Client: The target is a response regulator receiver protein from Nitrososphaeria: MKILHVEDTPEISKIFADILSTKNYDFDSILDGRAGLELAIYKEYDLILLDMCMPKYSGVDFLLDLKSRKPSELSKVVIVSGLSMSSIQEQELLNLGIRSVLRKPISVQSLLSQVEPEIAF

The starting minibinder is: SEERRVLDRIIRITGSPSLAKAQLQSIKQSGETEKWYRLVLNGSDSEVKKALDKLPLLQFYNQ

The two are predicted to dock like this:
């Protein structure tokens, strides 16, 4: 499984990388949302973990650009969102065709459950 | 110090100083710090890891 993680906060990016490396996943981490979009379009990933709250290029901006340029990749996107996201906002994202929303609070267990559905036998 | 010993134990169990520091921060803000410290210092590696894996990571809340 190959994972892309788009997250502009280096501390959070490092924590996700450390969690995912314990499970022997192949992954790329990118701090810049626009560079992350290019990776999502031109490389093959099984899952894209996308932070919603990136100040100059938001998760919504990323999703709209991805929908325009390579809509087939939307079904691989898991949005990582804060507690302030409403049920209406979440449903609108799901209606775009994304895979799911991972709401904060996030634990090691909740993150891994998003990337390994088969583990939840 | 006790806090340092807890941190060192979590680092050994997780293999990640960054994750361990995030988990310690969550423990310190849980309102159950002494209960967690006892678990981490005295529990088996598997008991401690299972408990830590469920712990909410407050770094994702400080926005």
């Amino acid at each position: 499984m190959k994972i892309l993680h788009v997250e502009d906060t280096p501390e959070i990016s490092k924590i996700f990388a450390d969690i995912l490396s314990t499970k022997n996943y192949d992954f790329d981490s990118i701090l810049d949302g626009r560079a992350g979009l290019e990776l999502a379009i031109y490389k093959e990933y099984d899952l894209i973990l996308l932070d919603m709250c990136m100040p100059k290029y938001s998760g919504v901006d990323f999703l709209l650009d991805l929908k325009s340029r390579k809509p087939s990749e939307l079904s691989k996107v898991v949005i990582v969102s804060g507690l302030s996201m409403s049920s209406i906002q979440e449903q609108e994202l799901l209606n775009l065709g994304i895979r799911s929303v991972l709401r904060k609070p996030i634990s090691v267990q909740s993150l891994l459950s998003q990337v390994e559905p088969e583990i939840a036998f | 110090s006790e806090e340092r010993r807890v941190l060192d134990r979590i680092i050994r169990i997780t293999g990640s100083p960054s994750l361990a520091k995030a988990q310690l921060q969550s423990i310190k803000q849980s309102g159950e710090t002494e209960k967690w410290y006892r678990l981490v210092l005295n529990g088996s590696d598997s008991e401690v890891k299972k408990a830590l894996d469920k712990l909410p990571l407050l770094q994702f809340y400080n926005q």

Consultant: Every structure and outcome here is a computed prediction, with no binding measurements behind it.

Client: The first round is Leu19Ala/Leu57Val. Binder Leu19, in helix 2, rests against target Ile19 and Val108, while loop residue Leu57 shares a backbone hydrogen bond with target Ile106. Is this predicted to improve on the start, our initial reference?

Consultant: No, it is a large predicted step backward, with no reliable bound arrangement. Alanine probably leaves the hydrophobic pair uncovered, and branched valine may disturb the backbone pairing. Either edit could be responsible.

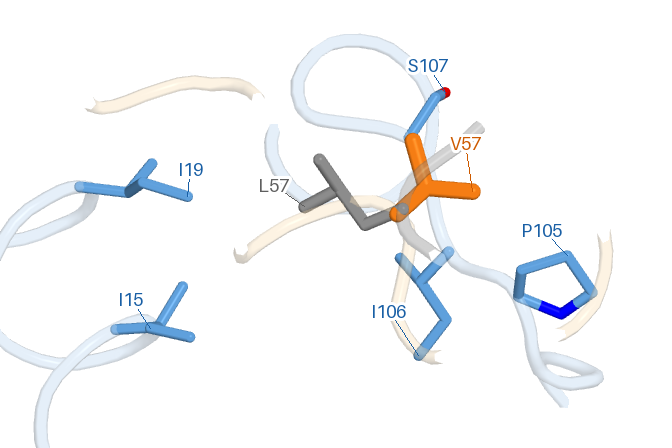
Leu57Val near target Ile15, Ile19 and Ile106, with the old side chain gray, the new one orange and target residues blue. These views use one predicted model apiece and draw its polar contacts as dashes; the description keeps to bonds found in a majority of the models.

Client: In Pro56Gln/Phe60Trp, both binder residues sit in the loop after helix 4. Pro56 touches target Pro105. Phe60 contacts target Ile12, Phe16, Lys104 and Ile106, and its backbone hydrogen-bonds to that lysine. Is binding preserved?

Consultant: No, predicted binding is greatly reduced, and the binder has no convincing placement. Removing proline may loosen the loop, or the larger ring may fit poorly in this setting.

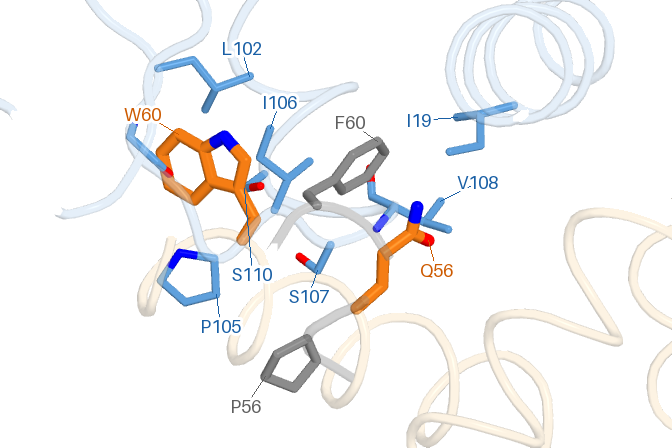
Pro56Gln/Phe60Trp overlaid on the earlier pose, near target Pro105, Ile106 and Ser107.

Client: Binder Ser18, in helix 2, grazes target Lys14, Ile15 and Asp18, and binder Leu57 pairs with the target Ile106 backbone. What does Ser18Val/Leu57Phe do to affinity?

Consultant: It sharply lowers predicted affinity, leaving no trustworthy complex. Both variants replacing Leu57 fare badly, so its shape may help position the backbone, though each carries another edit.

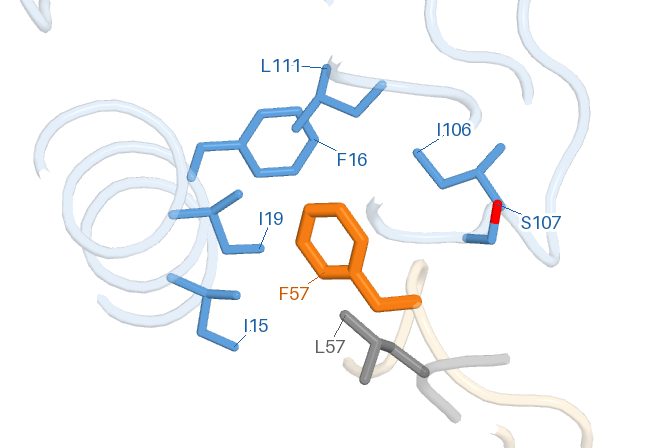
Leu57Phe beside target Ile15, Phe16, Ile19 and Ile106.

Client: Ser16Arg/Gln59Asn changes two binder loops. Ser16 touches and hydrogen-bonds to target Asp18, while Gln59 only brushes target Ile12 and Ile15. Is it a gain or a loss, in your view?

Consultant: Seemingly a gain in predicted binding, and it becomes the reference. Arg16 lies against target Asp18 without the hydrogen bond, and Asn59 has no lasting contact. Binder Ser18 now leans on target Lys14, and the binder Leu19 backbone hydrogen-bonds to target Asp18. Helix 2 may be better seated, through either edit.

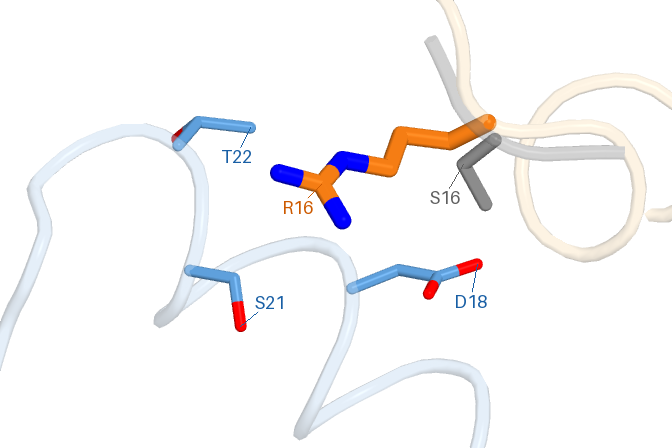
Ser16Arg with target Asp18, Ser21 and Thr22.

Client: In binder helix 2, Ser18 meets target Lys14 and Ala22 meets target Ile15. Before I order Ser18Thr/Ala22Leu, does it hurt binding?

Consultant: Yes, predicted binding suffers. Both new residues keep the same partners, so the contacts don't explain the loss. Perhaps this helix face has little room for extra bulk.

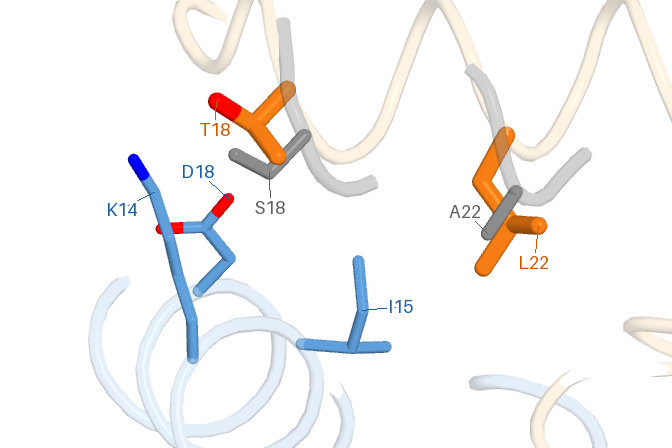
Ser18Thr/Ala22Leu facing target Lys14, Ile15 and Asp18.

Client: Binder Arg16 touches target Asp18, and binder Phe60 now rests on target Ile12 and Ile15. Is Arg16Tyr/Phe60Trp predicted to improve on the reference?

Consultant: Yes, it is a predicted improvement, and both edits carry forward. Tyr16 spreads across target Asp18, Ser21 and Thr22, while Trp60 sits against target Ile12. The tyrosine ring's wider coverage plausibly helps, although neither edit is isolated. Tryptophan is evidently acceptable here, which casts suspicion on Pro56Gln in the second round.

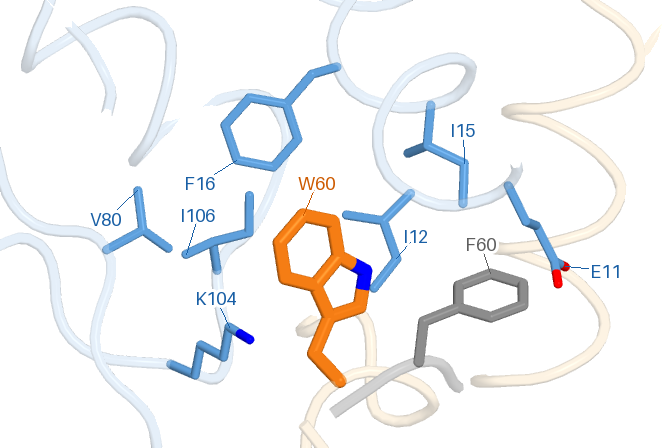
Phe60Trp among target Glu11, Ile12, Ile15 and Phe16.

Client: Binder Asp53, in helix 4, touches target Val108 and hydrogen-bonds through its backbone to target Ser107, Val108 and Gln109. Binder Asn59 has no regular partner. Is binding preserved in Asp53Glu/Asn59Asp?

Consultant: No, modelled binding falls steeply, with no dependable pose. The longer glutamate might upset that backbone geometry, or the added negative charge at position 59 might be unwelcome.

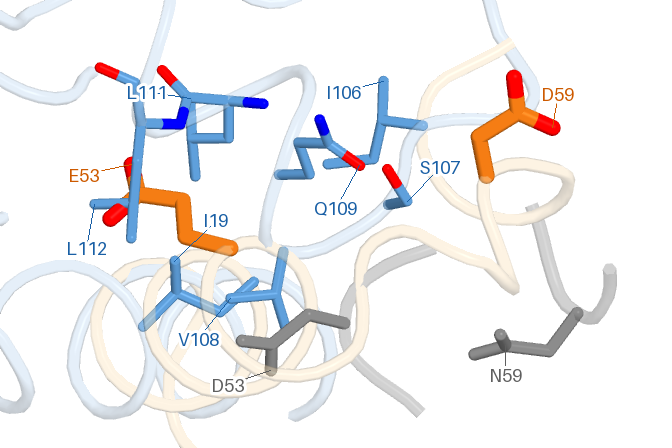
Asp53Glu/Asn59Asp overlaid on the earlier pose, near target Ile106, Ser107, Val108 and Gln109.

Client: Asp53Thr/Leu58Ala changes the same aspartate and binder Leu58, a loop residue lying against target Pro105. What does it do to affinity?

Consultant: It lowers predicted affinity greatly, and the placement becomes uncertain. Threonine branches close to the backbone and may distort the helix end, while alanine probably gives up hydrophobic contact with the proline.

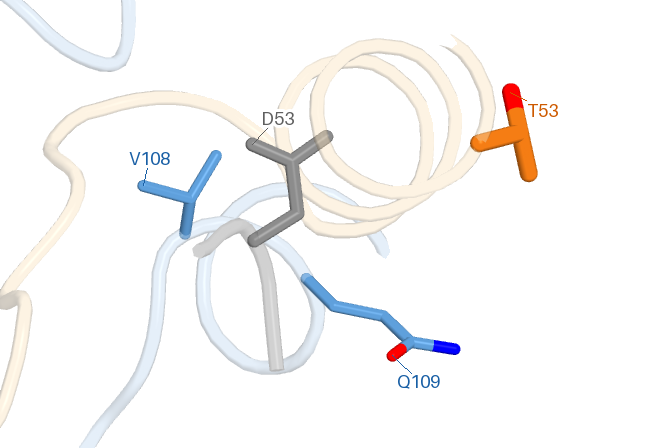
Asp53Thr overlaid on the earlier pose, beside target Val108 and Gln109.

Client: Binder Tyr16 covers target Asp18, Ser21 and Thr22, and binder Lys54, in helix 4, lies along target Gln109. Is Tyr16Arg/Lys54Leu a gain or a loss?

Consultant: A large predicted loss, without a credible complex. Arginine likely surrenders the ring's coverage, but an earlier reference accommodates it. That suggests leucine contributes, perhaps by suiting the polar glutamine less well than lysine does.

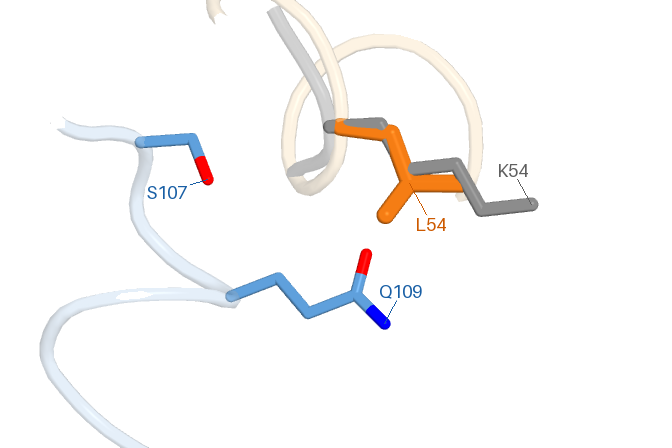
Lys54Leu overlaid on the earlier pose, beside target Ser107 and Gln109.

Client: Lys54Leu/Leu55Gln again replaces the lysine touching target Gln109, along with binder loop residue Leu55, which skims target Ile106 and Ser107. Before it goes on the order sheet, does it hurt binding?

Consultant: Yes, predicted binding suffers badly, and no clear pose emerges. Lys54Leu is common to two large losses, though never alone. Polar Gln55 could also weaken the binder's own packing.

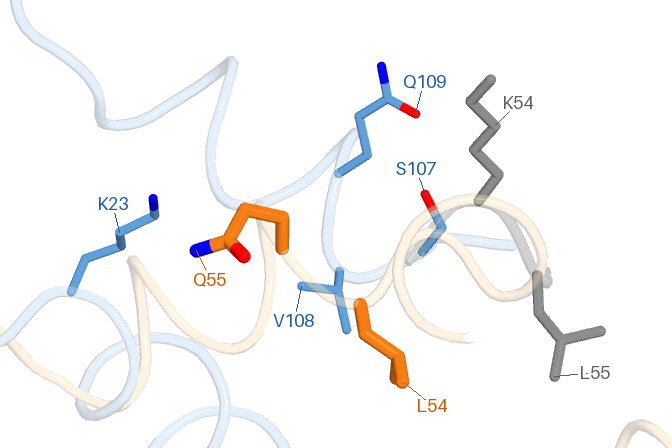
Lys54Leu/Leu55Gln overlaid on the earlier pose, near target Ser107, Val108 and Gln109.

Client: Binder Leu19 contacts target Asp18, Ile19 and Val108, with a backbone hydrogen bond to that aspartate. Binder Ala22 touches target Ile15. Is Leu19Val/Ala22Trp expected to beat the reference?

Consultant: No, the prediction is a long step backward, with no reliable docking. Valine may fall short of the hydrophobic patch, and tryptophan may hold the helix away. The earlier variants that shrink position 19 or enlarge position 22 lose too.

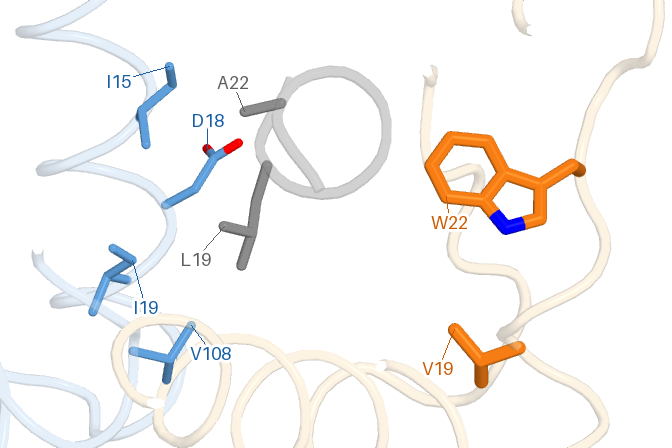
Leu19Val/Ala22Trp overlaid on the earlier pose, with target Ile15, Asp18, Ile19 and Val108.

Client: Binder Ser18 leans on target Lys14, and binder Tyr61, in the terminal loop, hardly reaches target Pro105. Is binding preserved in Ser18Asp/Tyr61Leu?

Consultant: Preserved and improved in the prediction, making this the reference. Binder Asp18 keeps the contact with target Lys14 and adds a salt bridge, despite the like charge of target Asp18 nearby. Leu61 settles against target Lys104, and binder Trp60 gains packing against target Glu11. Charge pairing and a better-fitting loop may both contribute.

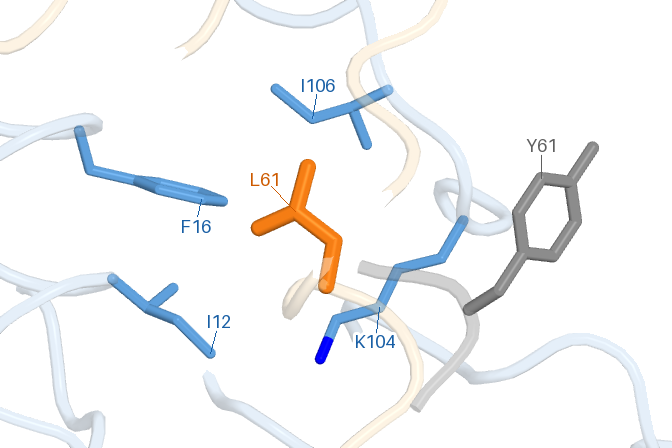
Tyr61Leu near target Ile12, Phe16, Lys104 and Ile106, with the old binder overlaid on the new pose.

Client: Binder Tyr16 covers target Asp18, Ser21 and Thr22 and hydrogen-bonds to that serine's backbone. Binder Trp60 contacts target Glu11, Ile12 and Ile15 and hydrogen-bonds to the glutamate. What does Tyr16Asn/Trp60Val do to affinity?

Consultant: It lowers predicted affinity substantially. Asn16 reaches only target Asp18, Val60 only target Ile15, and both hydrogen bonds disappear. Binder Leu19 also loses its packing and backbone bond with target Asp18. The smaller side chains apparently cannot span the surfaces the rings cover.

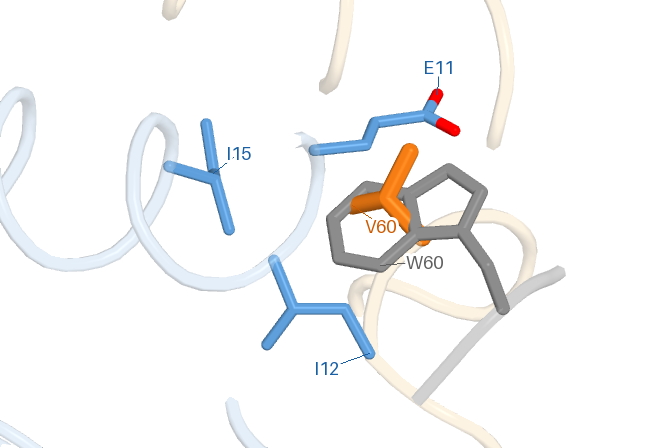
Trp60Val with target Glu11, Ile12 and Ile15.

Client: Asp18Leu/Trp60Glu replaces the binder's salt-bridge partner for target Lys14 and its ring over target Glu11, Ile12 and Ile15. Gain or loss?

Consultant: Seemingly a heavy loss, with no well-defined complex predicted. Leucine cannot form the salt bridge, and glutamate would bring negative charge to an acidic and hydrophobic patch. Both are plausible costs.

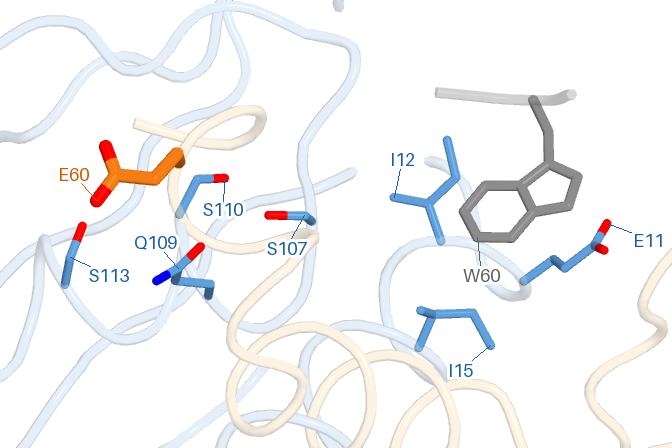
Trp60Glu overlaid on the earlier pose, with target residues including Glu11, Ile12 and Ile15.

Client: Binder Asp53 bonds through its backbone to target Ser107, Val108 and Gln109, and binder Trp60 has the contacts just described. Before I order Asp53Asn/Trp60Phe, does it hurt binding?

Consultant: Yes, predicted binding suffers. Asn53 retains the aspartate's contacts. Phe60 nestles against target Ile12, Ile15, Phe16 and Ile106 but loses target Glu11. Phenylalanine lacks tryptophan's hydrogen-bonding ring NH, which may explain the decline, though removing the charge at position 53 could also matter.

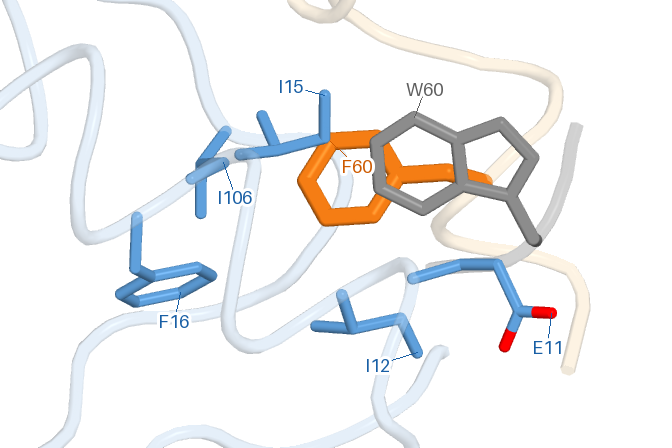
Trp60Phe among target Glu11, Ile12, Ile15, Phe16 and Ile106.

Client: Tyr16Ser/Trp60Gln replaces the binder ring over target Asp18, Ser21 and Thr22 and the one over target Glu11, Ile12 and Ile15. Is it predicted to be an improvement?

Consultant: No, a major predicted step backward. Ser16 touches and hydrogen-bonds to target Asp18, but Gln60 merely grazes the isoleucines. Binder Leu19 loses target Asp18, and binder Ala22 loses target Ile15. New contacts from binder Leu61 to target Phe16 and binder Asn62 to target Pro105 don't compensate. Polar groups alone seem a poor substitute for broad rings.

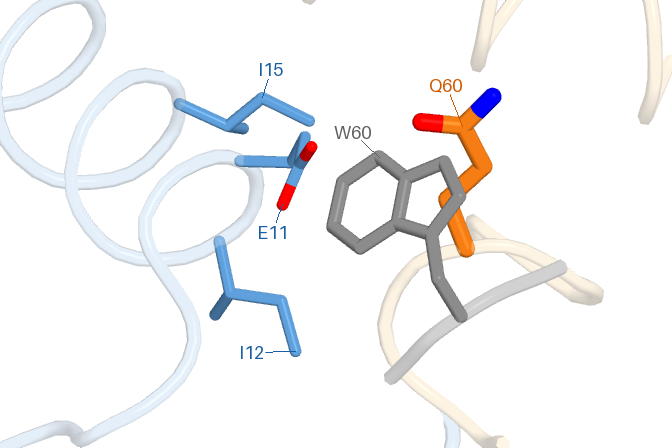
Trp60Gln beside target Glu11, Ile12 and Ile15.

Client: Tyr16His/Leu61Asp changes that same tyrosine and the binder leucine resting on target Lys104. Is binding preserved?

Consultant: No, computed binding is much reduced. His16 contacts only target Asp18, and Asp61 scarcely meets target Lys104 despite their opposite charges. Binder Asp18, Ala22 and Trp60 lose their packing against target Lys14, Ile15 and Glu11, respectively. Histidine probably lacks tyrosine's reach, and leucine may suit the lysine's hydrocarbon stem better than aspartate does.

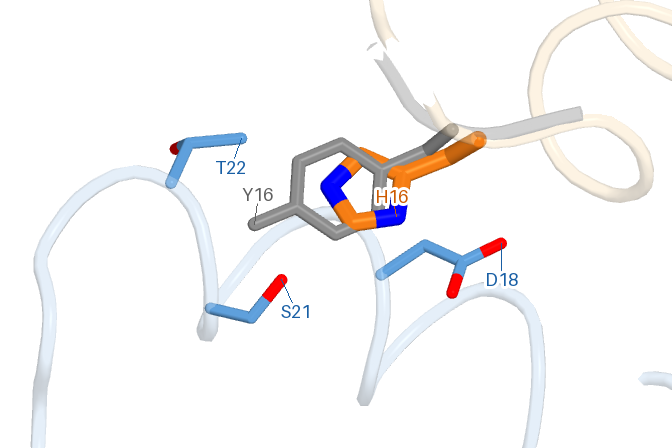
Tyr16His with target Asp18, Ser21 and Thr22.

Client: Binder Asp53 makes its backbone bonds to target Ser107, Val108 and Gln109, while binder Leu55 lightly brushes target Ile106 and Ser107. What does Asp53Tyr/Leu55Asn do to affinity?

Consultant: It lowers predicted affinity severely, leaving the pose unresolved. A bulky ring may crowd the backbone pairing, and asparagine may remove hydrophobic support for the loop.

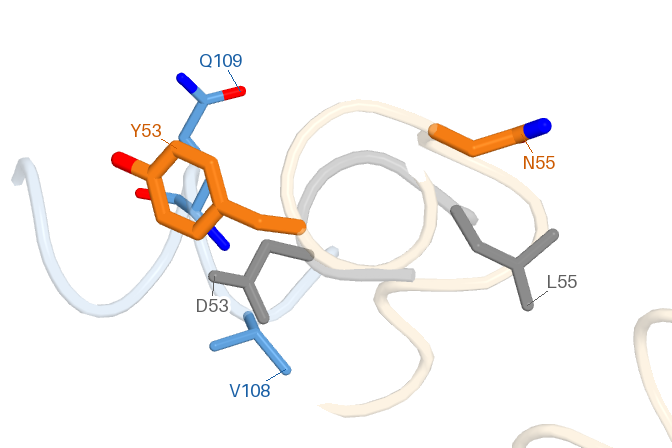
Asp53Tyr/Leu55Asn overlaid on the earlier pose, near target Val108 and Gln109.

Client: Which design is best overall?

Consultant: The reference from round twelve, which differs from the start by Ser16Tyr/Ser18Asp/Gln59Asn/Phe60Trp/Tyr61Leu. It is predicted to bind far better than the start, with a confidently modelled interface.

Its sequence is: SEERRVLDRIIRITGYPDLAKAQLQSIKQSGETEKWYRLVLNGSDSEVKKALDKLPLLNWLNQ

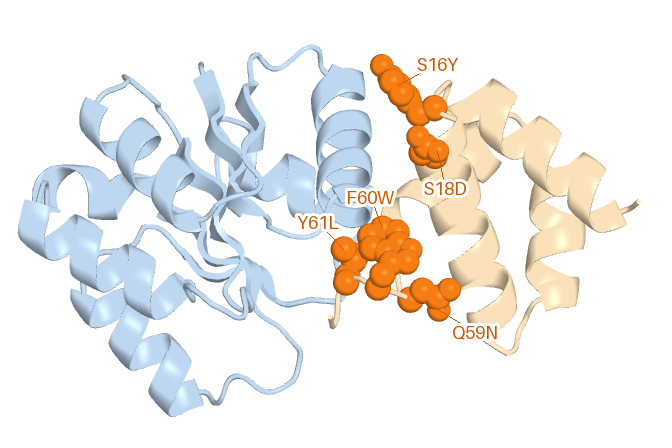
The final complex, with the target pale blue, the binder pale orange and side chains that differ from the start as orange spheres.

Client: What does this target want from a binder?

Consultant: Since the edits come in pairs, individual preferences are inferences. Along the target helix from Glu11 to Thr22, the predictions favor large rings that also donate hydrogen bonds: binder Tyr16 reaching the target Ser21 backbone, and binder Trp60 covering target Ile12 and Ile15 while bonding to target Glu11. Between them, they favor an acidic binder residue 18 opposite target Lys14, a full-length leucine at 19 against target Ile19 and Val108, and a small alanine at 22 against target Ile15.

Along target Lys104 to Gln109, they favor keeping the backbone hydrogen bonds of binder Asp53 and Leu57. Around these, binder Lys54 meets target Gln109, binder Pro56 and Leu58 meet target Pro105, and hydrophobic binder Leu61 meets target Lys104. Binder Asn59 is carried along without a steady contact.

The predictions argue against smaller residues at binder positions 16, 19 and 60, bulk at 22, and acids at 60 or 61. They also favor leaving binder residues 53 to 58 alone: every variant that edits this stretch fares worse, even where the main contact is through the backbone.